The target was a protein adenylyltransferase from a Methanocorpusculum species.

Target sequence, possibly a single domain: MRDHVLSLLAEHIQEIRTRFGIDTLQLFGSVSRGEDTPLSDIDLLYTFQPGALSLEHVAGLEDYLEDLFERRVDLVSRKWINPYFRDTVLREAISV

Starting nanobody (VHH) binder, numbered sequentially along the chain: EVQLVESGGGLVQAGGSLRLSCVASGIIRNVNFMAWYRQPPGNERDWVATIFKEEIGYADSVKGRFTVSRDNAKNTLYLQMNSLEPEDTATYYCWDFRYEIWGQGTLVTVSS

Co-folded model of the target and the binder:
Amino acid sequence: MRDHVLSLLAEHIQEIRTRFGIDTLQLFGSVSRGEDTPLSDIDLLYTFQPGALSLEHVAGLEDYLEDLFERRVDLVSRKWINPYFRDTVLREAISV
Amino acid sequence: EVQLVESGGGLVQAGGSLRLSCVASGIIRNVNFMAWYRQPPGNERDWVATIFKEEIGYADSVKGRFTVSRDNAKNTLYLQMNSLEPEDTATYYCWDFRYEIWGQGTLVTVSS
Repeated sequence: MRDHVLSLLAEHIQEIRTRFGIDTLQLFGSVSRGEDTPLSDIDLLYTFQPGALSLEHVAGLEDYLEDLFERRVDLVSRKWINPYFRDTVLREAISV
Repeated sequence: EVQLVESGGGLVQAGGSLRLSCVASGIIRNVNFMAWYRQPPGNERDWVATIFKEEIGYADSVKGRFTVSRDNAKNTLYLQMNSLEPEDTATYYCWDFRYEIWGQGTLVTVSS
């Protein structure tokens, strides 16, 4: 699943940046570790271009990605990564 | 439209207990990526505890005294605070990592 997810994100990254104001995306969680199941969510870390953060952009991107992958996508802010989990999440994160 | 609403704050004596609630609504459909922060008077906002999918983490200063739980059927995150100390006096906020949304805060005052 990991390579398929990364390939599909790479194909769409310019549209994602332009349409939703995204600066960076990184894959993390079970998919990034190769520990995913058929029921696993796709977990992504995001940052926004300056001034682009909005609920509409986050919700819109979430819908776009869930349609693209036909499964649940969890978008998590990289800027506000939980201090307790920061090292673990960032160590496994894979840049798109 | 209101996305996160904290409640349950108040005045309590040292050694006492409080249970805070954070009700999520609107775009926030579950409480699986949430945190509690607190801001003592005149200080910066400090991390307290987090639910991150199936994992729960606590700041060292509250470990063993505070417990986070959730009820996704009610879209509600809880913070059970026991053995409260004057140093726990702060405004407590819930936070959603997915949408970068803060609640309005609920004040907890612990008197000696």

All structures and binding changes were computed rather than measured, with each outcome reflecting a model's assessment of the predicted interface.

## Variant 1

The binder's CDR3 was mutated from Y to S at position 99 and E to A at position 100. Y99 had contacted target V58 and hydrogen-bonded to E62; E100 had hydrogen-bonded to target Y46 and S77 and lain against L53 and W80. Binding was predicted to be weaker than for the incumbent, the best design so far (here, the starting binder). No reliable complex emerged, possibly because the short replacements could not reach these partners.

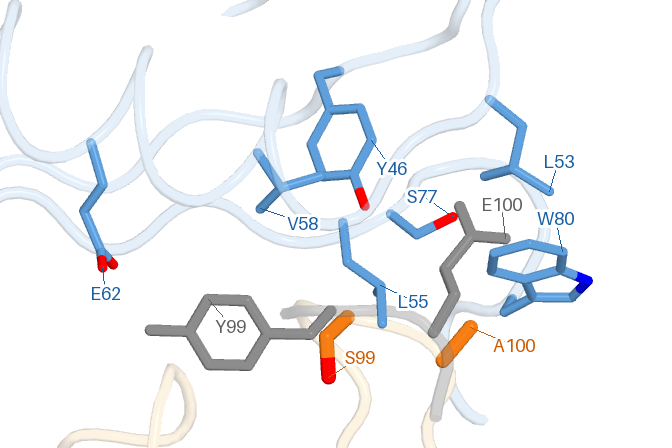
Y to S at position 99 and E to A at position 100 near target Y46, V58, E62 and S77, with old side chains gray, new ones orange and target residues blue. These views use one predicted model apiece and draw its polar contacts as dashes; the text goes by what most predictions agree on, which may be fewer bonds.

## Variant 2

The mutations were E to L at position 55 (CDR2), which contacted target F85, and R to Q at position 98 (CDR3), which contacted target L75 and hydrogen-bonded through its backbone to Y46. They yielded a tighter predicted binder, which became the incumbent. Binder L55 still met F85, Q98 kept only the backbone bond, and binder R29 gained salt bridges to target E62 and E66. Leucine may suit an aromatic neighbor better than a carboxylate does, although neither mutation was isolated.

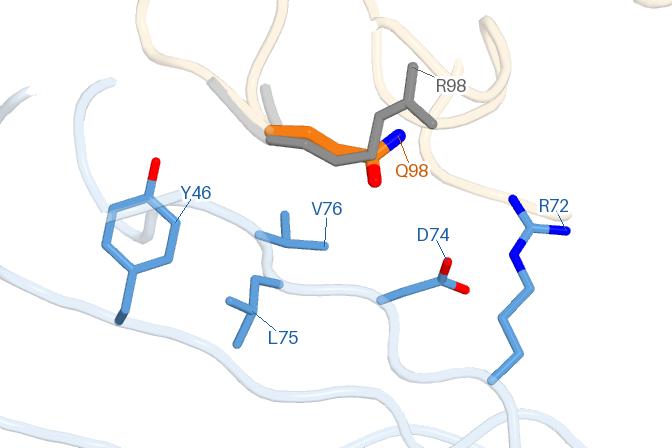
R to Q at position 98, with target Y46, D74 and L75.

## Variant 3

W to E at position 95 replaced a CDR3 ring that rested against target W80. Predicted engagement faded. E95 still reached W80, but binder framework residue Y37 lost contact with it. A charged side chain was probably a poor substitute for aromatic packing.

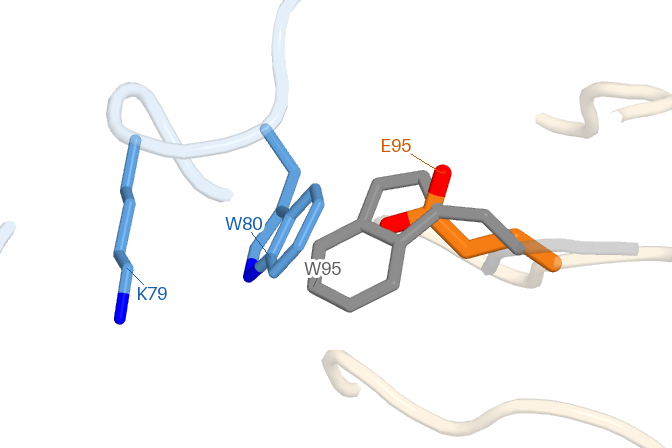
W to E at position 95, with target K79 and W80.

## Variant 4

This variant combined W to H at position 95, against target W80, with Y to S at position 99, where tyrosine contacted target L55 and V58 and hydrogen-bonded to E62. It was expected to bind more weakly than the incumbent. H95 retained its partner, whereas S99 merely grazed the target and lost the hydrogen bond. Reduced aromatic surface at either position could have been responsible.

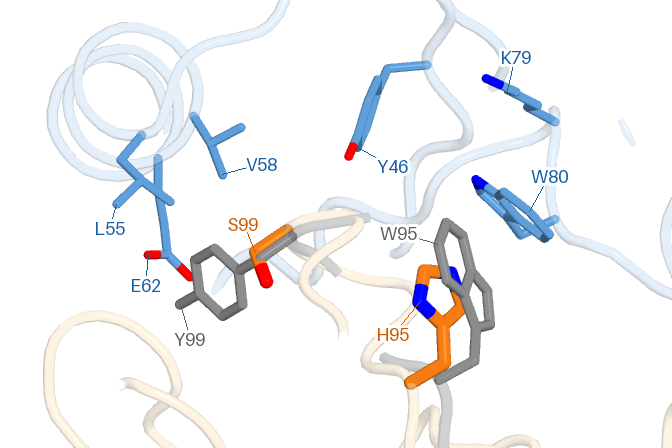
W to H at position 95 and Y to S at position 99, with target V58, E62 and W80.

## Variant 5

The mutations were L to A at position 55, beside target F85, and Q to R at position 98, whose backbone bonded to target Y46. The result was a looser predicted binder. Both interactions persisted, and R98 regained target L75. Alanine may have covered less of F85, or arginine may have fitted poorly; the two effects could not be separated.

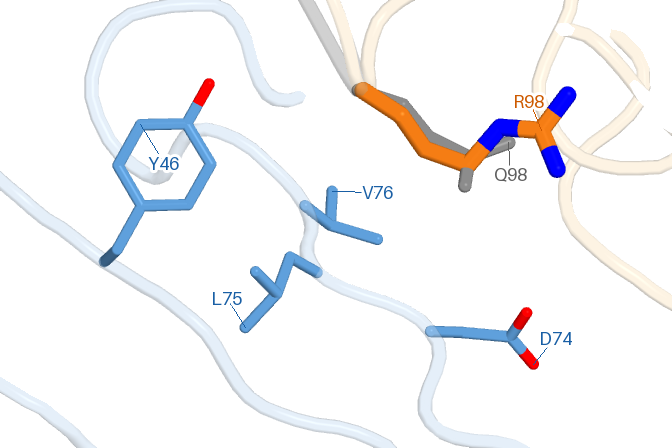
Q to R at position 98, with target Y46, L75 and V76.

## Variant 6

N to Y at position 30 (CDR1) was paired with Y to N at position 99. N30 had only brushed target R72 and D74, while Y99 had engaged target L55, V58 and E62. Modelled engagement dropped sharply. Y30 settled against R72, but N99 retained only target L55. Losing the ring and its bond to E62 plausibly outweighed the new contact.

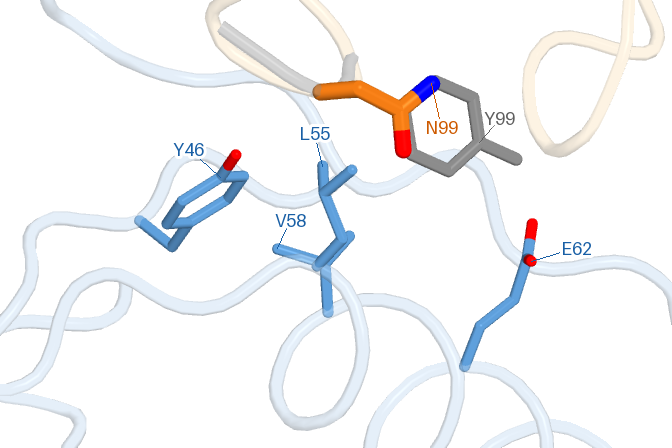
Y to N at position 99, with target L55, V58 and E62.

## Variant 7

The mutations were F to L at position 33 (CDR1), which contacted target F28, D74 and V76, and G to F at position 57 (CDR2), which lay marginally near target Y84 and F85. Predicted binding was much weaker than the incumbent's. The complex could not be modelled with confidence, so ring loss at 33 and crowding at 57 remained conjectures.

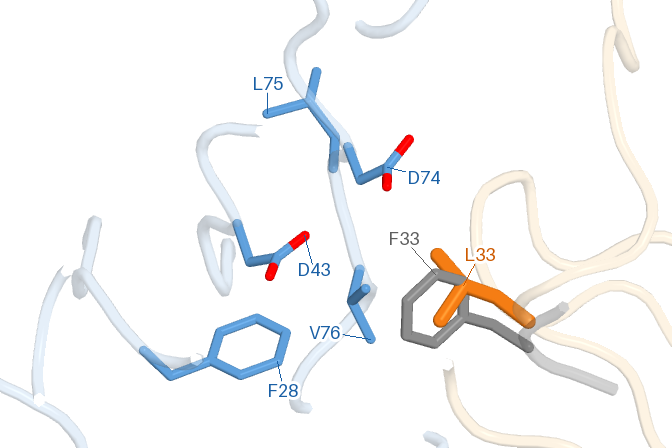
F to L at position 33, with target F28, D74 and V76.

## Variant 8

Q to N at position 98 shortened a residue that bonded to target Y46 through its backbone. This yielded a tighter predicted binder and was carried forward. N98 kept that bond and added one to the backbone of target L75. The shorter side chain probably placed its amide at a suitable distance from this target strand.

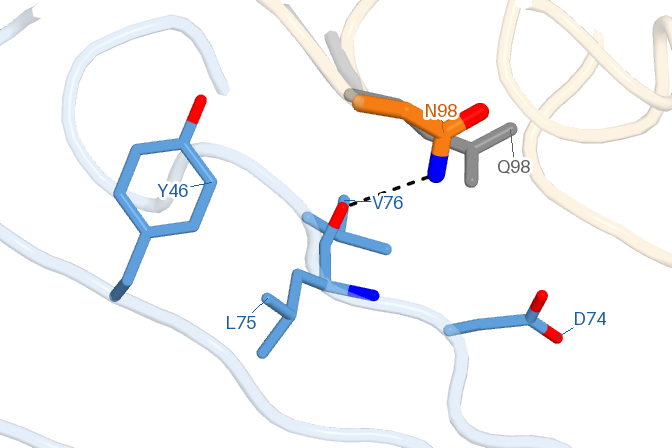
Q to N at position 98, with target Y46 and L75.

## Variant 9

N to R at position 98 replaced the residue bonded to target Y46 and the L75 backbone. Computed engagement fell steeply. R98 kept the Y46 bond and lay against target L75 and V76, but lost the hydrogen bond to L75. This single mutation suggested that a well-placed polar group mattered more here than added bulk.

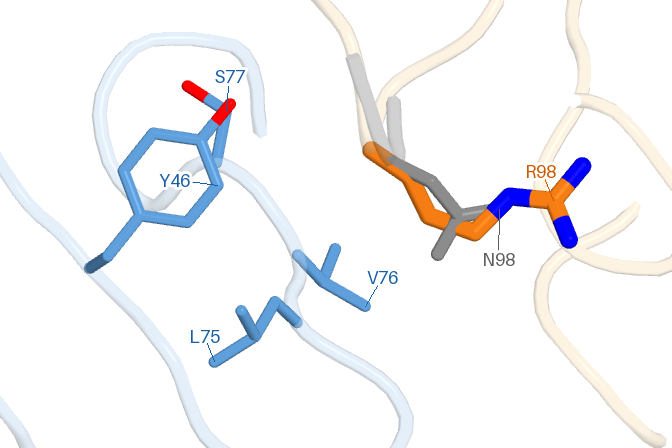
N to R at position 98, with target Y46, L75 and V76.

## Variant 10

CDR3 was mutated from F to Y at position 97 and E to R at position 100. F97 had contacted target W80 and paired backbone to backbone with S77; E100 had hydrogen-bonded to both and contacted target Y46 and L53. The variant was expected to bind far more weakly. Both new residues still touched W80, but those hydrogen bonds disappeared. Arginine presumably could not replace glutamate as an acceptor, and the added hydroxyl at 97 may have shifted the loop.

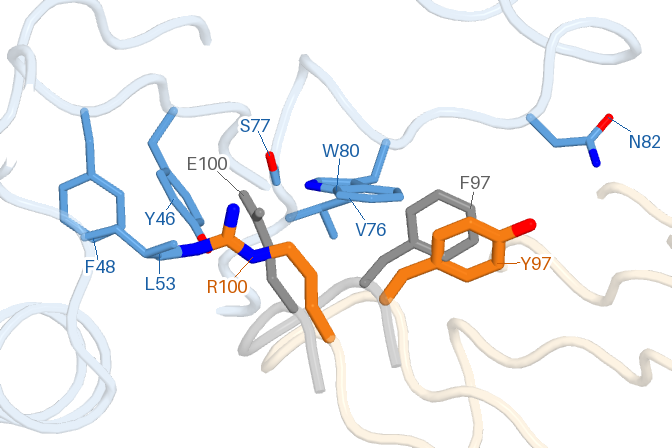
F to Y at position 97 and E to R at position 100, with target Y46, L53, S77 and W80.

## Variant 11

The mutations were F to Y at position 33, against target F28, D74 and V76, and T to S at position 50 (CDR2), against target F85. Together they gave a tighter predicted binder, the new incumbent. With those contacts preserved, Y33 hydrogen-bonded to target D43 and S50 to target N82. Binder N30 and Y37 also gained bonds to target D74 and N82, respectively. The pair apparently satisfied more polar groups without sacrificing packing.

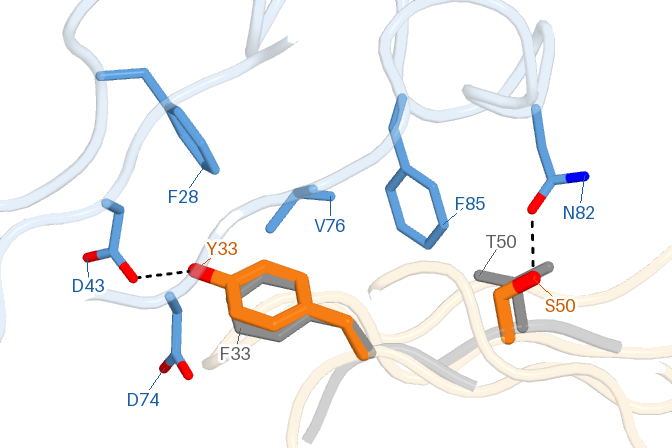
F to Y at position 33 and T to S at position 50, with target F28, D43, N82 and F85.

## Variant 12

Y to F at position 33 removed the hydroxyl bonded to target D43, while F to W at position 97 enlarged the ring at target S77 and W80. Predicted engagement declined markedly. W97 made broader contacts, reaching target V76, I81 and F85 and bonding to the K79 backbone. However, the D43 hydrogen bond was gone, as were those from binder Y37 and W47 to target N82. The extra packing apparently did not offset the disrupted polar network.

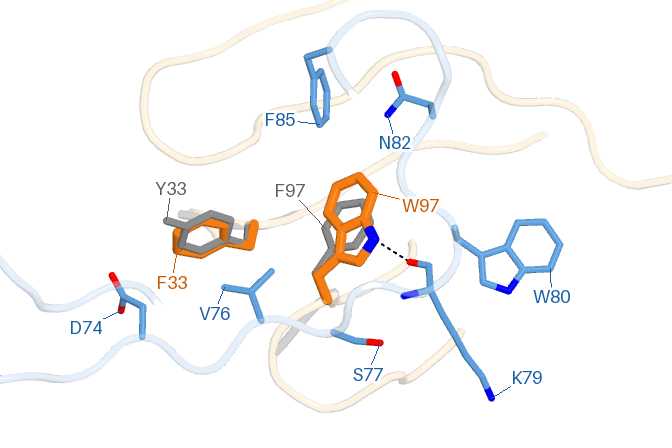
Y to F at position 33 and F to W at position 97, with target V76, S77, W80 and N82.

## Variant 13

This variant carried Y to L at position 33 and S to F at position 50. Y33 had engaged target F28, D43, D74 and V76, and S50 had engaged target N82 and F85. Modelled binding was far weaker than the incumbent's. L33 kept only D74, while F50 lay against target N82 and Y84 without a hydrogen bond. Leucine probably underfilled one site, and phenylalanine may have crowded the other.

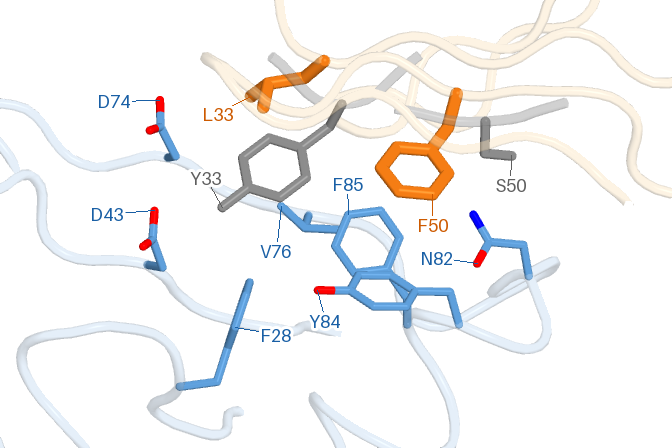
Y to L at position 33 and S to F at position 50, with target F28, D43, N82 and Y84.

## Variant 14

The mutations were Y to H at position 33 and E to V at position 100, replacing residues hydrogen-bonded to target D43 and to target S77 and W80, respectively. They produced a much looser predicted binder. H33 lost target D43 and F28, and V100 retained only nonpolar contact with W80. Histidine was likely too short, and valine's side chain cannot hydrogen-bond.

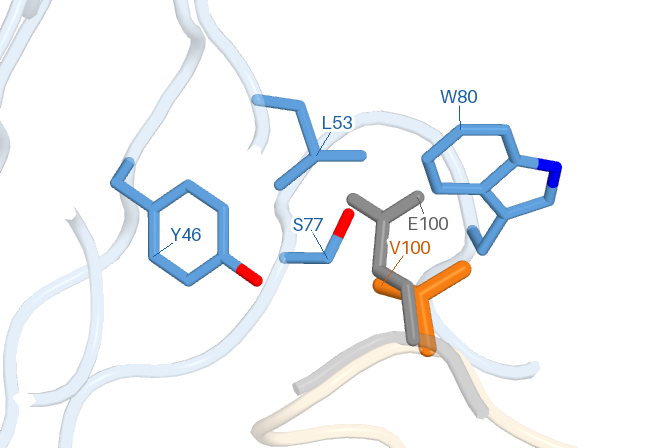
E to V at position 100, with target Y46, L53, S77 and W80.

## Variant 15

S to R at position 50 replaced a small residue that bonded to target N82 and touched F85. Expected engagement dropped sharply, and no dependable binding arrangement was found. As with phenylalanine, the site may have lacked room for a large side chain.

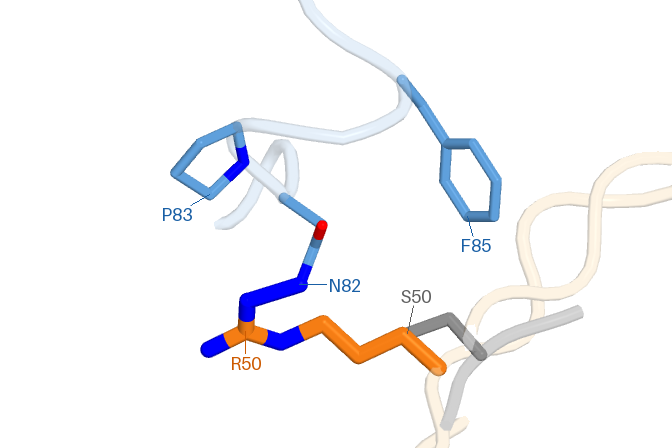
S to R at position 50, with target N82, P83 and F85.

## Variant 16

Y to L at position 33 was combined with N to W at position 98. Y33 had engaged target F28, D43, D74 and V76, and N98 had bonded to target Y46 and L75. Binding was predicted to be far weaker. The modelled complex was too uncertain to assign contacts, although neither new side chain was likely to reproduce its predecessor's hydrogen bond.

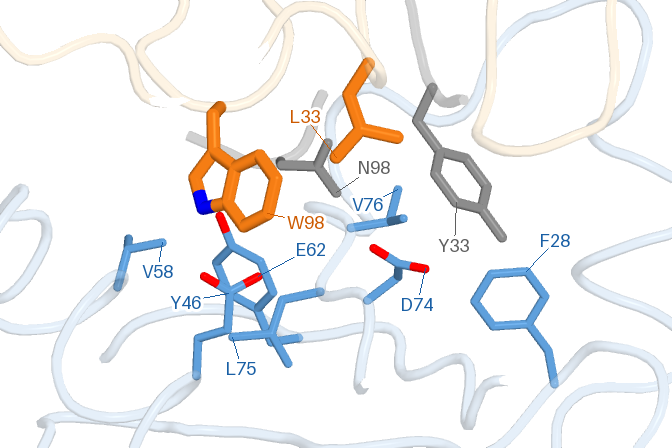
Y to L at position 33 and N to W at position 98, with target F28, Y46, L75 and V76.

## Variant 17

The mutations were R to V at position 29 (CDR1), which formed salt bridges with target E62 and E66, and F to G at position 52 (CDR2), which contacted target F28, V76, I81, F85 and V89. The outcome was a much looser predicted binder. V29 only grazed target R72, and G52 made no stable contact. Either the lost charge pairing or the vacated hydrophobic patch could explain the decline.

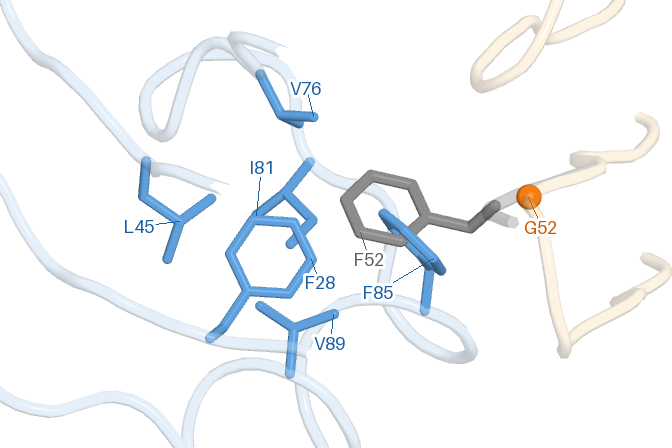
F to G at position 52, with target F28, V76, I81, F85 and V89.

## Final design and target preferences

Variant 11 was the best overall, with a confidently modelled interface and far stronger predicted binding than the starting binder. It carried F to Y at position 33, T to S at position 50, E to L at position 55 and R to N at position 98.

Final sequence: EVQLVESGGGLVQAGGSLRLSCVASGIIRNVNYMAWYRQPPGNERDWVASIFKELIGYADSVKGRFTVSRDNAKNTLYLQMNSLEPEDTATYYCWDFNYEIWGQGTLVTVSS

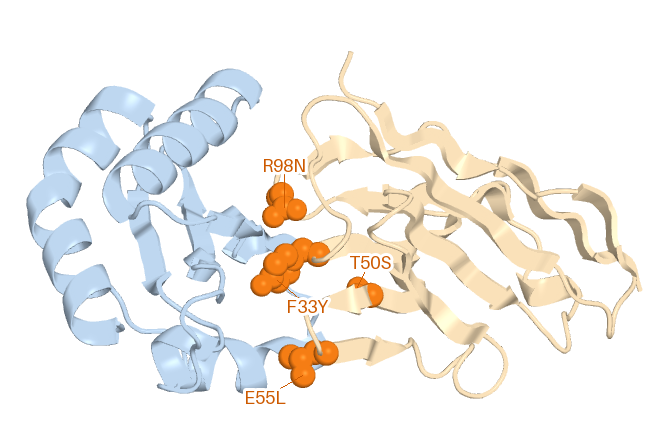
The whole final complex, with the target pale blue, the binder pale orange and side chains differing from the start as orange spheres.

The predictions favored a binder that covered the target's hydrophobic surfaces while making well-placed hydrogen bonds. Single mutations gave the clearest evidence: tryptophan over glutamate at binder position 95 against target W80, a short amide at 98 for the target L75 backbone, and serine over arginine at 50 beside target N82.

Paired mutations gave less certain support for the remaining positions. In CDR1, the favored binder had R29 opposite acidic target E62 and E66, and Y33 spanning target F28, V76 and D43. In CDR2, it placed hydrophobic F52 and L55 against the patch around target F85. In CDR3, it had F97 against target W80 with its backbone paired to S77, Y99 reaching target V58 and E62, and E100 accepting bonds from target S77 and W80.

The predictions argued against bulky residues at binder positions 50 and 98, smaller replacements for the aromatics at 33, 52, 95 and 99, loss of the carboxylate at 100, and extra packing obtained at the expense of existing hydrogen bonds.